# Fitting a minibinder to bacterioferritin, swap by swap

A phenylalanine sits on one helix of bacterioferritin, the bacterial iron-storage protein, offering a broad aromatic face to a partner. To one side of it lies a largely nonpolar stretch that ends in a loop of leucines, proline and asparagine. To the other lie a tyrosine and several charged residues. This site was the target for a 68-residue minibinder with two helices.

Target sequence: MKGNKQIIALLNSVLGIELVAINQYFLHARMYKNWGLDKLNKADYKLSIEKMKQADGLIERILFLEGLPNLQDLGRIQIGEHATEMLQANMDLEYVSRKALQSLIEESEKLQDYISRDLAEDLLENVEEQIDWIESQQYIIDHAGLENYLQSMMA

Starting binder: DDDEDEEEEEAFQNMIDYLERFLRDVRRFRKDDDDDDDDEEEVEEAEEAIERMLRKLEDALDRFRRRQ

Co-folded model of the target and the binder:
Amino acid sequence: MKGNKQIIALLNSVLGIELVAINQYFLHARMYKNWGLDKLNKADYKLSIEKMKQADGLIERILFLEGLPNLQDLGRIQIGEHATEMLQANMDLEYVSRKALQSLIEESEKLQDYISRDLAEDLLENVEEQIDWIESQQYIIDHAGLENYLQSMMA
Amino acid sequence: DDDEDEEEEEAFQNMIDYLERFLRDVRRFRKDDDDDDDDEEEVEEAEEAIERMLRKLEDALDRFRRRQ
Repeated sequence: MKGNKQIIALLNSVLGIELVAINQYFLHARMYKNWGLDKLNKADYKLSIEKMKQADGLIERILFLEGLPNLQDLGRIQIGEHATEMLQANMDLEYVSRKALQSLIEESEKLQDYISRDLAEDLLENVEEQIDWIESQQYIIDHAGLENYLQSMMA
Repeated sequence: DDDEDEEEEEAFQNMIDYLERFLRDVRRFRKDDDDDDDDEEEVEEAEEAIERMLRKLEDALDRFRRRQ
């Protein structure tokens, strides 16, 4: 089915952010594993896999609309040097994703592409759940201290 | 337009190259952490997801090239 070029461009914008997120979460997960922070390792690894599944769905939708997946202006991964920076880097990326998804939802609604809208809404729900989780981690670090937080993440 | 076709094919190939590099990184971790069952299952799931995306992209690129 030949899709709207503006929708395909917005799907590709989200896809590019997802591909950055896949790599960023995966690398952060491996860093946490090397430091013995098992809970943070498993959390970020799961997010990398979730982003992979979301990227697969975006690719499928772009191809169904007879668009071409495109990495135009692929962003850079942001790798922190410790948990506080890594959590914030992940948060920043999720807010970039949130903005792109909100644009895709708005244009999909305007152009009556309800399937692309529904896909973007599912992705946005995941993004908001992750933002909420990161905020909870940042709250714990701020109030319990970094050393106590890290000890709780070792198992 | 030849310039547009070349740009689109290059963007497609860049995405494939990006995912192939990432797949190699994932496979390296599988070899390094072979005694942890939970980690092995997660690495296998990641590998399968990346391979599925690559198959879709390579098939689509083949179809794109054949239309020219």

Every structure here was computed, as was every verdict on whether a swap strengthened, weakened or preserved binding; nothing was measured.

In the starting model, the binder's first helix ran from the target's L68–L71 loop to its F26. The second lay along target I49, M52, I59 and L63. Each trial made one or more swaps in the best design so far, called the parent. All swaps are in the binder.

## Trial 1: F12->Y + E45->L + A46->L

The binder bearing F12->Y + E45->L + A46->L was predicted to engage the target less tightly than the parent. Originally, binder F12 rested against target L63, L68 and P69, E45 formed a salt bridge with target K53, and A46 met target M52. The variant could not be placed reliably, so a buried hydroxyl, a lost charge pair and crowding are all just possible causes. The parent stayed.

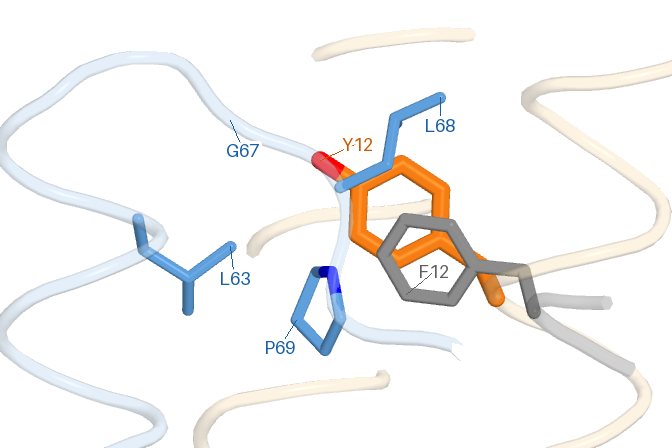
F12->Y beside target L63, L68 and P69, with the old side chain gray, the new one orange and target residues blue. In every panel, a dashed line is a polar contact in that particular model; only those that persist from model to model count as bonds in the text.

## Trial 2: M53->Y

With M53->Y, binding was expected to fall sharply relative to the parent. Binder M53, on the second helix, had nestled against target A55, D56 and I59. No dependable model of the new complex emerged, but a rigid ring may not fit where flexible methionine did. The swap was dropped.

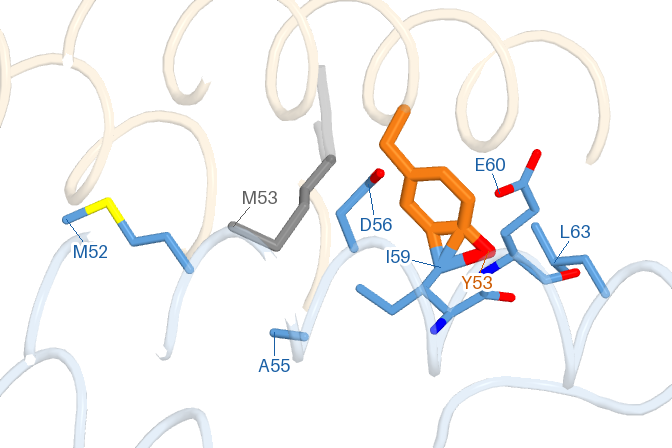
M53->Y with target M52, A55, D56 and I59.

## Trial 3: E42->M

E42->M, placed in the parent, shifted predicted binding favorably. Both side chains reached from the second helix to target Y45 and I49, so the likely difference was chemical: methionine can cover an aromatic ring and a branched hydrocarbon without burying a charge. Although binder M15 lost touch with target L15, this became the new parent.

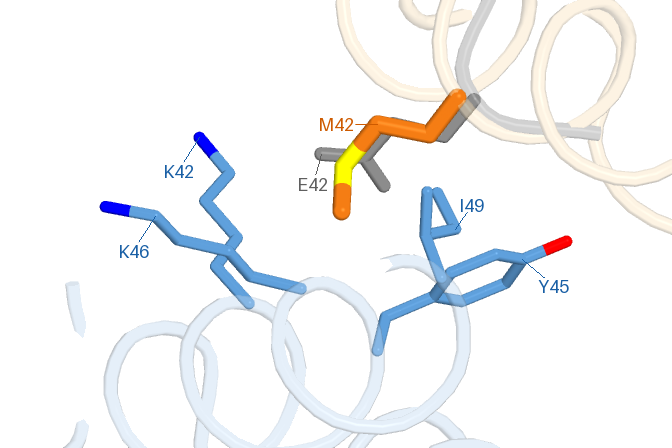
E42->M with target K42, Y45, K46 and I49.

## Trial 4: M15->L + F22->D + F29->M + D39->R

The binder carrying M15->L + F22->D + F29->M + D39->R was modelled as holding the target about as tightly as the parent. On the first helix, L15 let go of target P69 and N70, D22 gave up most of phenylalanine's contacts, and M29 traded target R30 for Y45. Binder R39 gained a salt bridge to target D38 and a hydrogen bond to N41, but sat near the target's positive K33. Gains and losses may have cancelled. None of the swaps was kept.

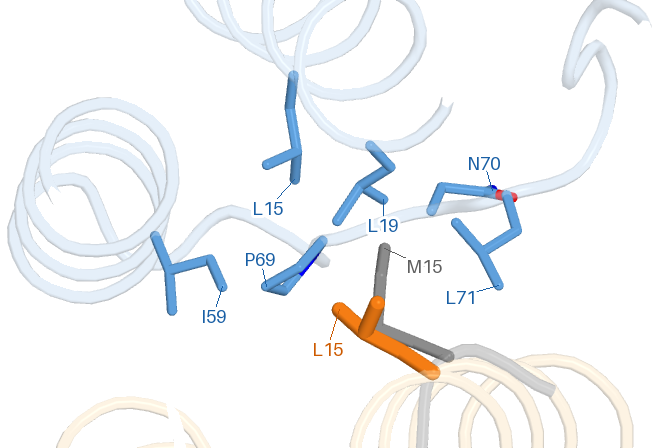
M15->L with target L19, P69, N70 and L71.

## Trial 5: F29->Y

For F29->Y, binding was expected to stay level with the parent. Tyrosine retained the contacts with target F26 and R30 and also reached K33 and Y45. Touching more of the target brought no evident benefit, and the parent stood.

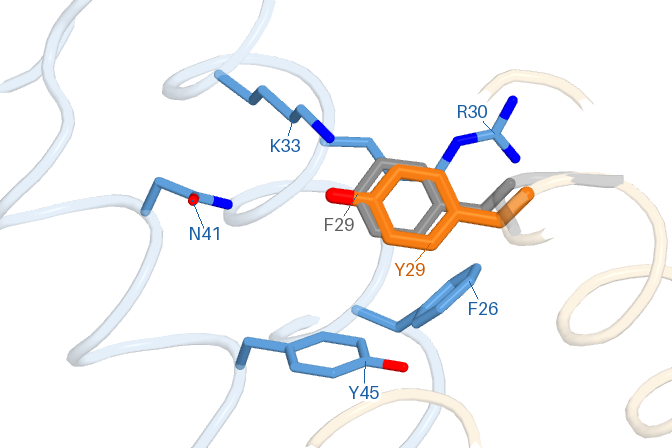
F29->Y with target F26, R30, K33 and Y45.

## Trial 6: D25->E

Putting D25->E into the parent left predicted binding about where it was. Either acid only grazed target F26 from the first helix, and a carboxylate has little to offer a nonpolar ring. Elsewhere, binder F12 slipped off target P69. The swap was set aside.

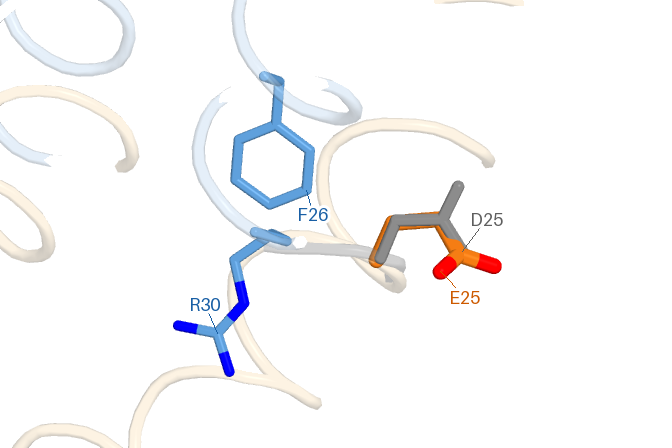
D25->E near target F26 and R30.

## Trial 7: F29->Y + A46->G + L57->G

The binder bearing F29->Y + A46->G + L57->G was predicted to engage the target far less tightly than the parent. Binder Y29 added a hydrogen bond to target N41, but G46 only brushed target M52, and G57 lost leucine's hold on target I59 and P69. Since F29->Y alone had been neutral, the glycines are the likely cause: they remove packing surface and tend to loosen helices. The set was discarded.

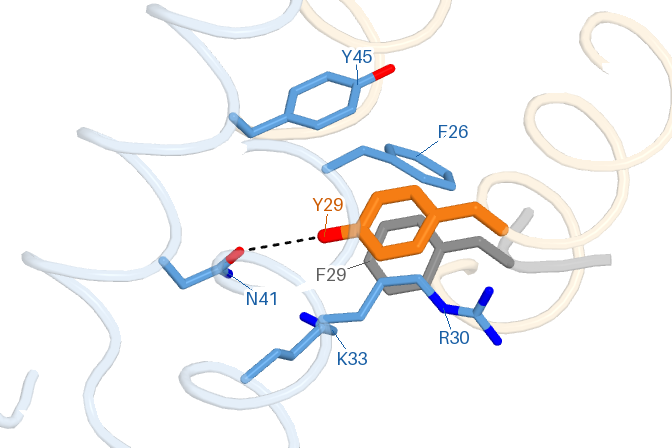
F29->Y with target F26, R30, K33, N41 and Y45.

## Trial 8: V26->T + F29->W + E45->F

With V26->T + F29->W + E45->F, binding was expected to drop far below the parent's. Binder V26 and F29 had both leaned on target F26, while E45 paired with target K53. The swaps brought a hydroxyl and a bulkier ring to the first spot and removed the charge from the second. Without a trustworthy model of the complex, their effects could not be traced. The parent remained.

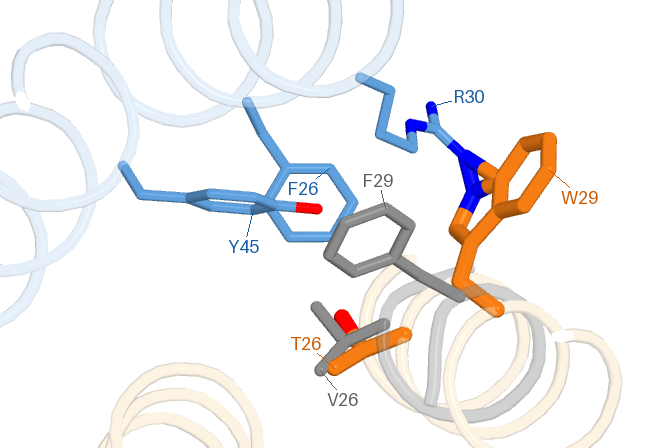
V26->T + F29->W with target F26, R30 and Y45.

## Trial 9: N14->D + M15->F + F29->H

N14->D + M15->F + F29->H shifted computed binding unfavorably. Binder F15 kept methionine's partners and added target L15 and I59, H29 hydrogen-bonded to target R30, and position 14 stayed peripheral. Elsewhere, binder A11 lost target L68, and binder R52 lost its salt bridge to target D56. The larger ring at 15 may have nudged the binder out of place, though the contacts do not settle it. Nothing was carried forward.

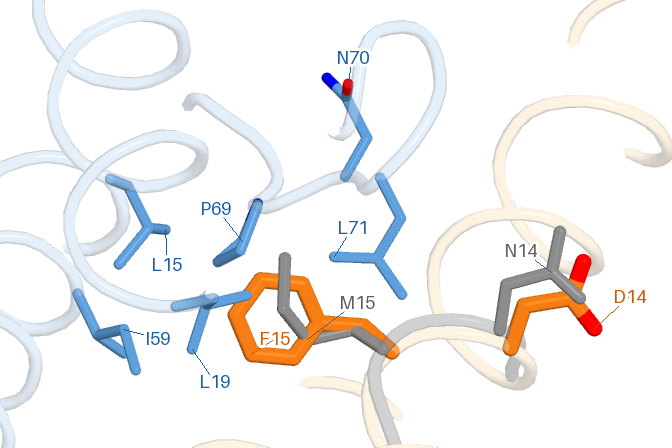
N14->D + M15->F with target L15, L19, I59 and L71.

## Trial 10: A11->I + F12->L + D39->E

The binder bearing A11->I + F12->L + D39->E was predicted to grip the target far more tightly than the parent. On the first helix, I11 reached target N70 as well as L68, while the smaller L12 kept target L68 but released L63 and P69. On the second, E39 lost aspartate's salt bridge to target K33, and A46 gained target I49.

Redistributing nonpolar bulk may have seated the binder better against the target's loop, but the contacts do not explain so large a gain. All three swaps entered the parent.

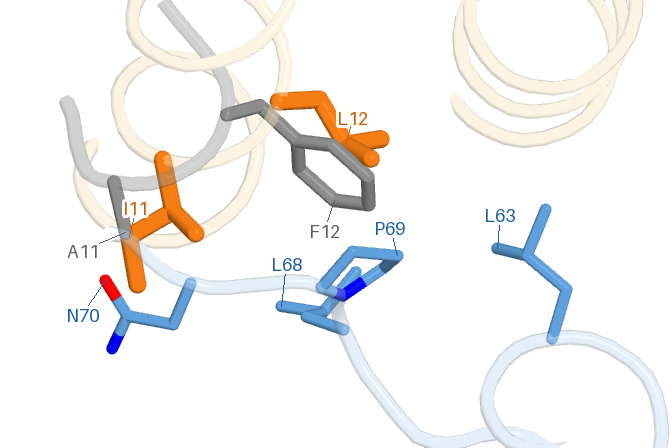
A11->I + F12->L with target L63, L68, P69 and N70.

## Trial 11: E8->L + M15->L + E45->A

Once E8->L + M15->L + E45->A was introduced, binding was expected to decrease steeply. Binder L8 still met target L68, although binder I11 no longer did. Binder L15 lost target L19 and N70, and A45 could not pair with target K53. M15->L had appeared in a neutral set, whereas every set replacing E45 had fared poorly, which casts suspicion on the lost salt bridge without isolating it. The parent was retained.

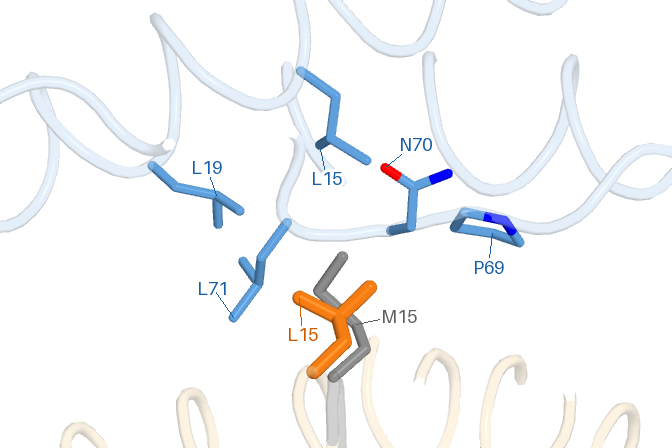
M15->L with target L15, L19, P69, N70 and L71.

## Trial 12: E10->Q + F29->H + D35->L + R52->I

E10->Q + F29->H + D35->L + R52->I, placed in the parent, moved predicted binding in a favorable direction. In the binder's loop, L35 settled against target K33, where aspartate had made no lasting contact. Nearby, binder D34 gained a backbone hydrogen bond to that lysine, D36 a salt bridge to target K42, and E39 a hydrogen bond to target N41.

Binder Q10 stayed off the interface, H29 kept target F26 and R30 but lost K33 and Y45, and I52 gave up a salt bridge to target D56. The gain plausibly arose around the loop, since leucine suits lysine's hydrocarbon stem, but no swap was tested alone. All four were kept.

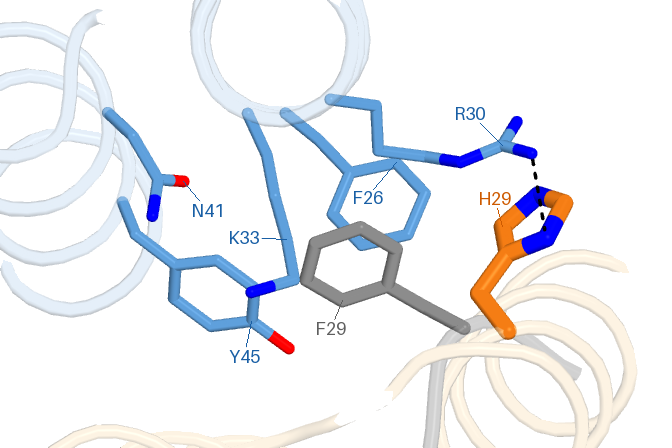
F29->H with target F26, R30, K33 and Y45.

## Trial 13: F22->M + D33->A + A46->M

The binder carrying F22->M + D33->A + A46->M was modelled as engaging the target more tightly than the parent. Where alanine had touched target I49 and M52, binder M46 also reached target F26 and Y45. Binder M22 kept target I22 but withdrew from N23, F26 and M52, so one helix may have filled room vacated by the other. Binder A33 drew back from target K33, and H29 gained a hydrogen bond to target Y45. This variant became the parent.

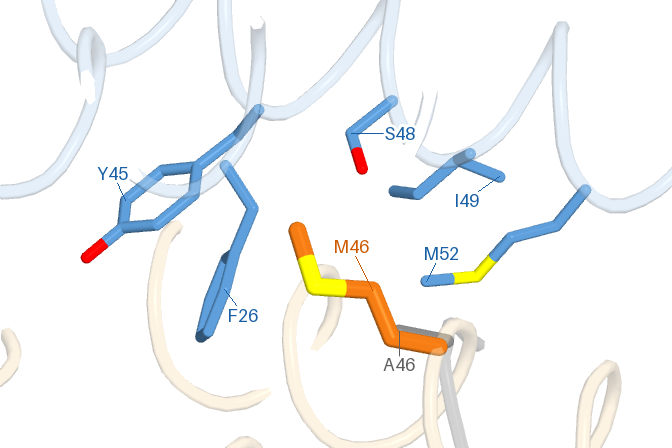
A46->M with target F26, Y45, I49 and M52.

## Trial 14: A49->L

With A49->L, binding was expected to hold level with the parent. Leucine on the second helix kept target M52 and added K53, while binder E45 stopped resting against that lysine. One contact seems simply to have replaced another, and the swap was not adopted.

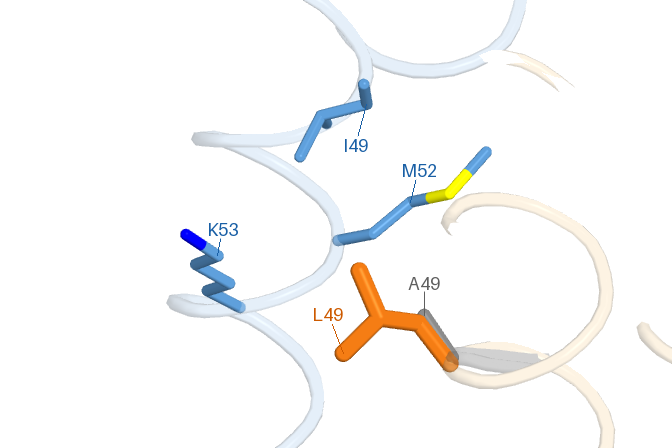
A49->L with target I49, M52 and K53.

## Trial 15: R24->G + D25->V + A49->L

Adding R24->G + D25->V + A49->L left computed binding essentially unmoved. Binder position 24 had no stable contact before or after, V25 sat more fully against target F26, and L49 again took over packing against target K53. Binder M53 lost target M52, perhaps offsetting any gain. The parent stayed.

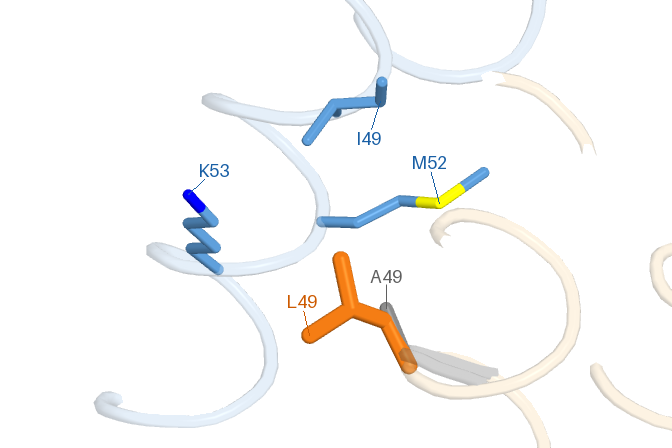
A49->L beside target I49, M52 and K53.

## Trial 16: D25->V

The binder bearing D25->V alone was predicted to engage the target about as tightly as the parent. Valine made a nonpolar contact with target F26, which aspartate had only skimmed. Binder V26, H29 and M46 already met that ring, so there may have been little left to gain. The swap was left out.

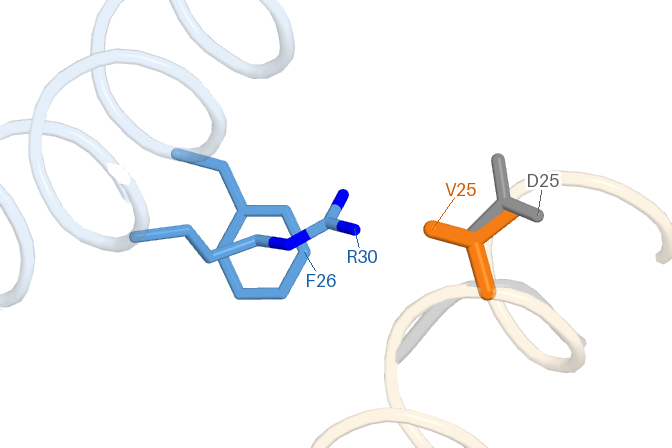
D25->V near target F26 and R30.

## Trial 17: L19->I + L35->F + E39->Q + A49->M

For L19->I + L35->F + E39->Q + A49->M, binding was expected to remain near the parent's. Binder I19 stayed marginal, and F35 met target K33 as leucine had. Binder Q39 kept the hydrogen bond to target N41 while shedding both an attraction to target K33 and a repulsion from D38, possibly an even trade. Binder M49 extended beyond target M52 to K53 and D56. The parent was unchanged.

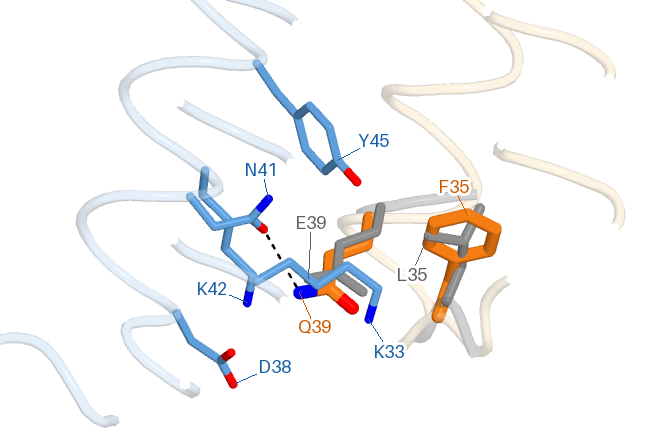
L35->F + E39->Q with target K33, D38, N41, K42 and Y45.

## Trial 18: E51->Q

E51->Q, placed in the parent, left predicted binding much as it was. Neither side chain made a lasting target contact from this spot on the second helix, which probably explains why the charge mattered little. The swap was not kept.

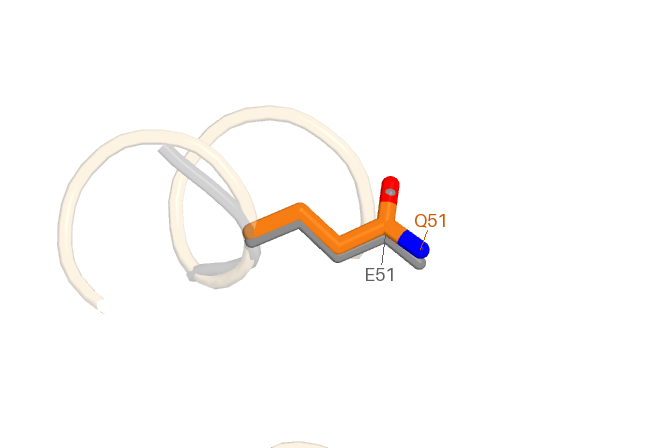
E51->Q, with no target residue near enough to be drawn.

## The final design

The best design came from trial 13, and its sequence was: DDDEDEEEEQILQNMIDYLERMLRDVRRHRKDADLDDDEEEMVEEMEEAIEIMLRKLEDALDRFRRRQ

It carried E10->Q + A11->I + F12->L + F22->M + F29->H + D33->A + D35->L + D39->E + E42->M + A46->M + R52->I. Its interface was modelled with confidence, and its predicted binding was far better than the starting binder's.

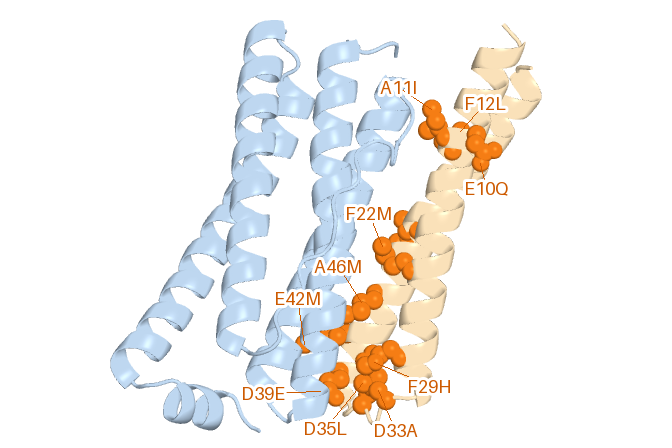
The final complex, with the target pale blue, the binder pale orange and side chains that differ from the start as orange spheres.

## What this target wants from a binder

The predictions favor flexible nonpolar side chains at the center of the site. Binder M42 and M46 together covered target F26, Y45, I49 and M52, with binder M22 against target I22 and binder M53 against target A55 and I59. Only E42->M proved an improvement on its own. M46 arrived alongside a smaller residue at 22, while leucine at 46 belonged to a losing set, so bulk alone is no recipe.

At the target's L68–L71 loop, the models favor binder I11 and L12 beside the original M15. Binder Y18, hydrogen-bonded to target N23, and L57, against target I59 and P69, completed that end, although Y18 was never varied.

Around the edges, the favored design paired binder E45 with target K53, K56 with target D56 and E60, and D36 with target K42. It also set binder L35 against target K33, with hydrogen bonds from H29 to target Y45 and from E39 to target N41.

The predictions argue most directly against tyrosine at binder position 53. From grouped swaps, they also caution against glycines on the second helix's contact face and against removing E45's charge. Larger or more nonpolar side chains at 25 and 49, and tyrosine at 29, brought no predicted gain even when they touched more of the target.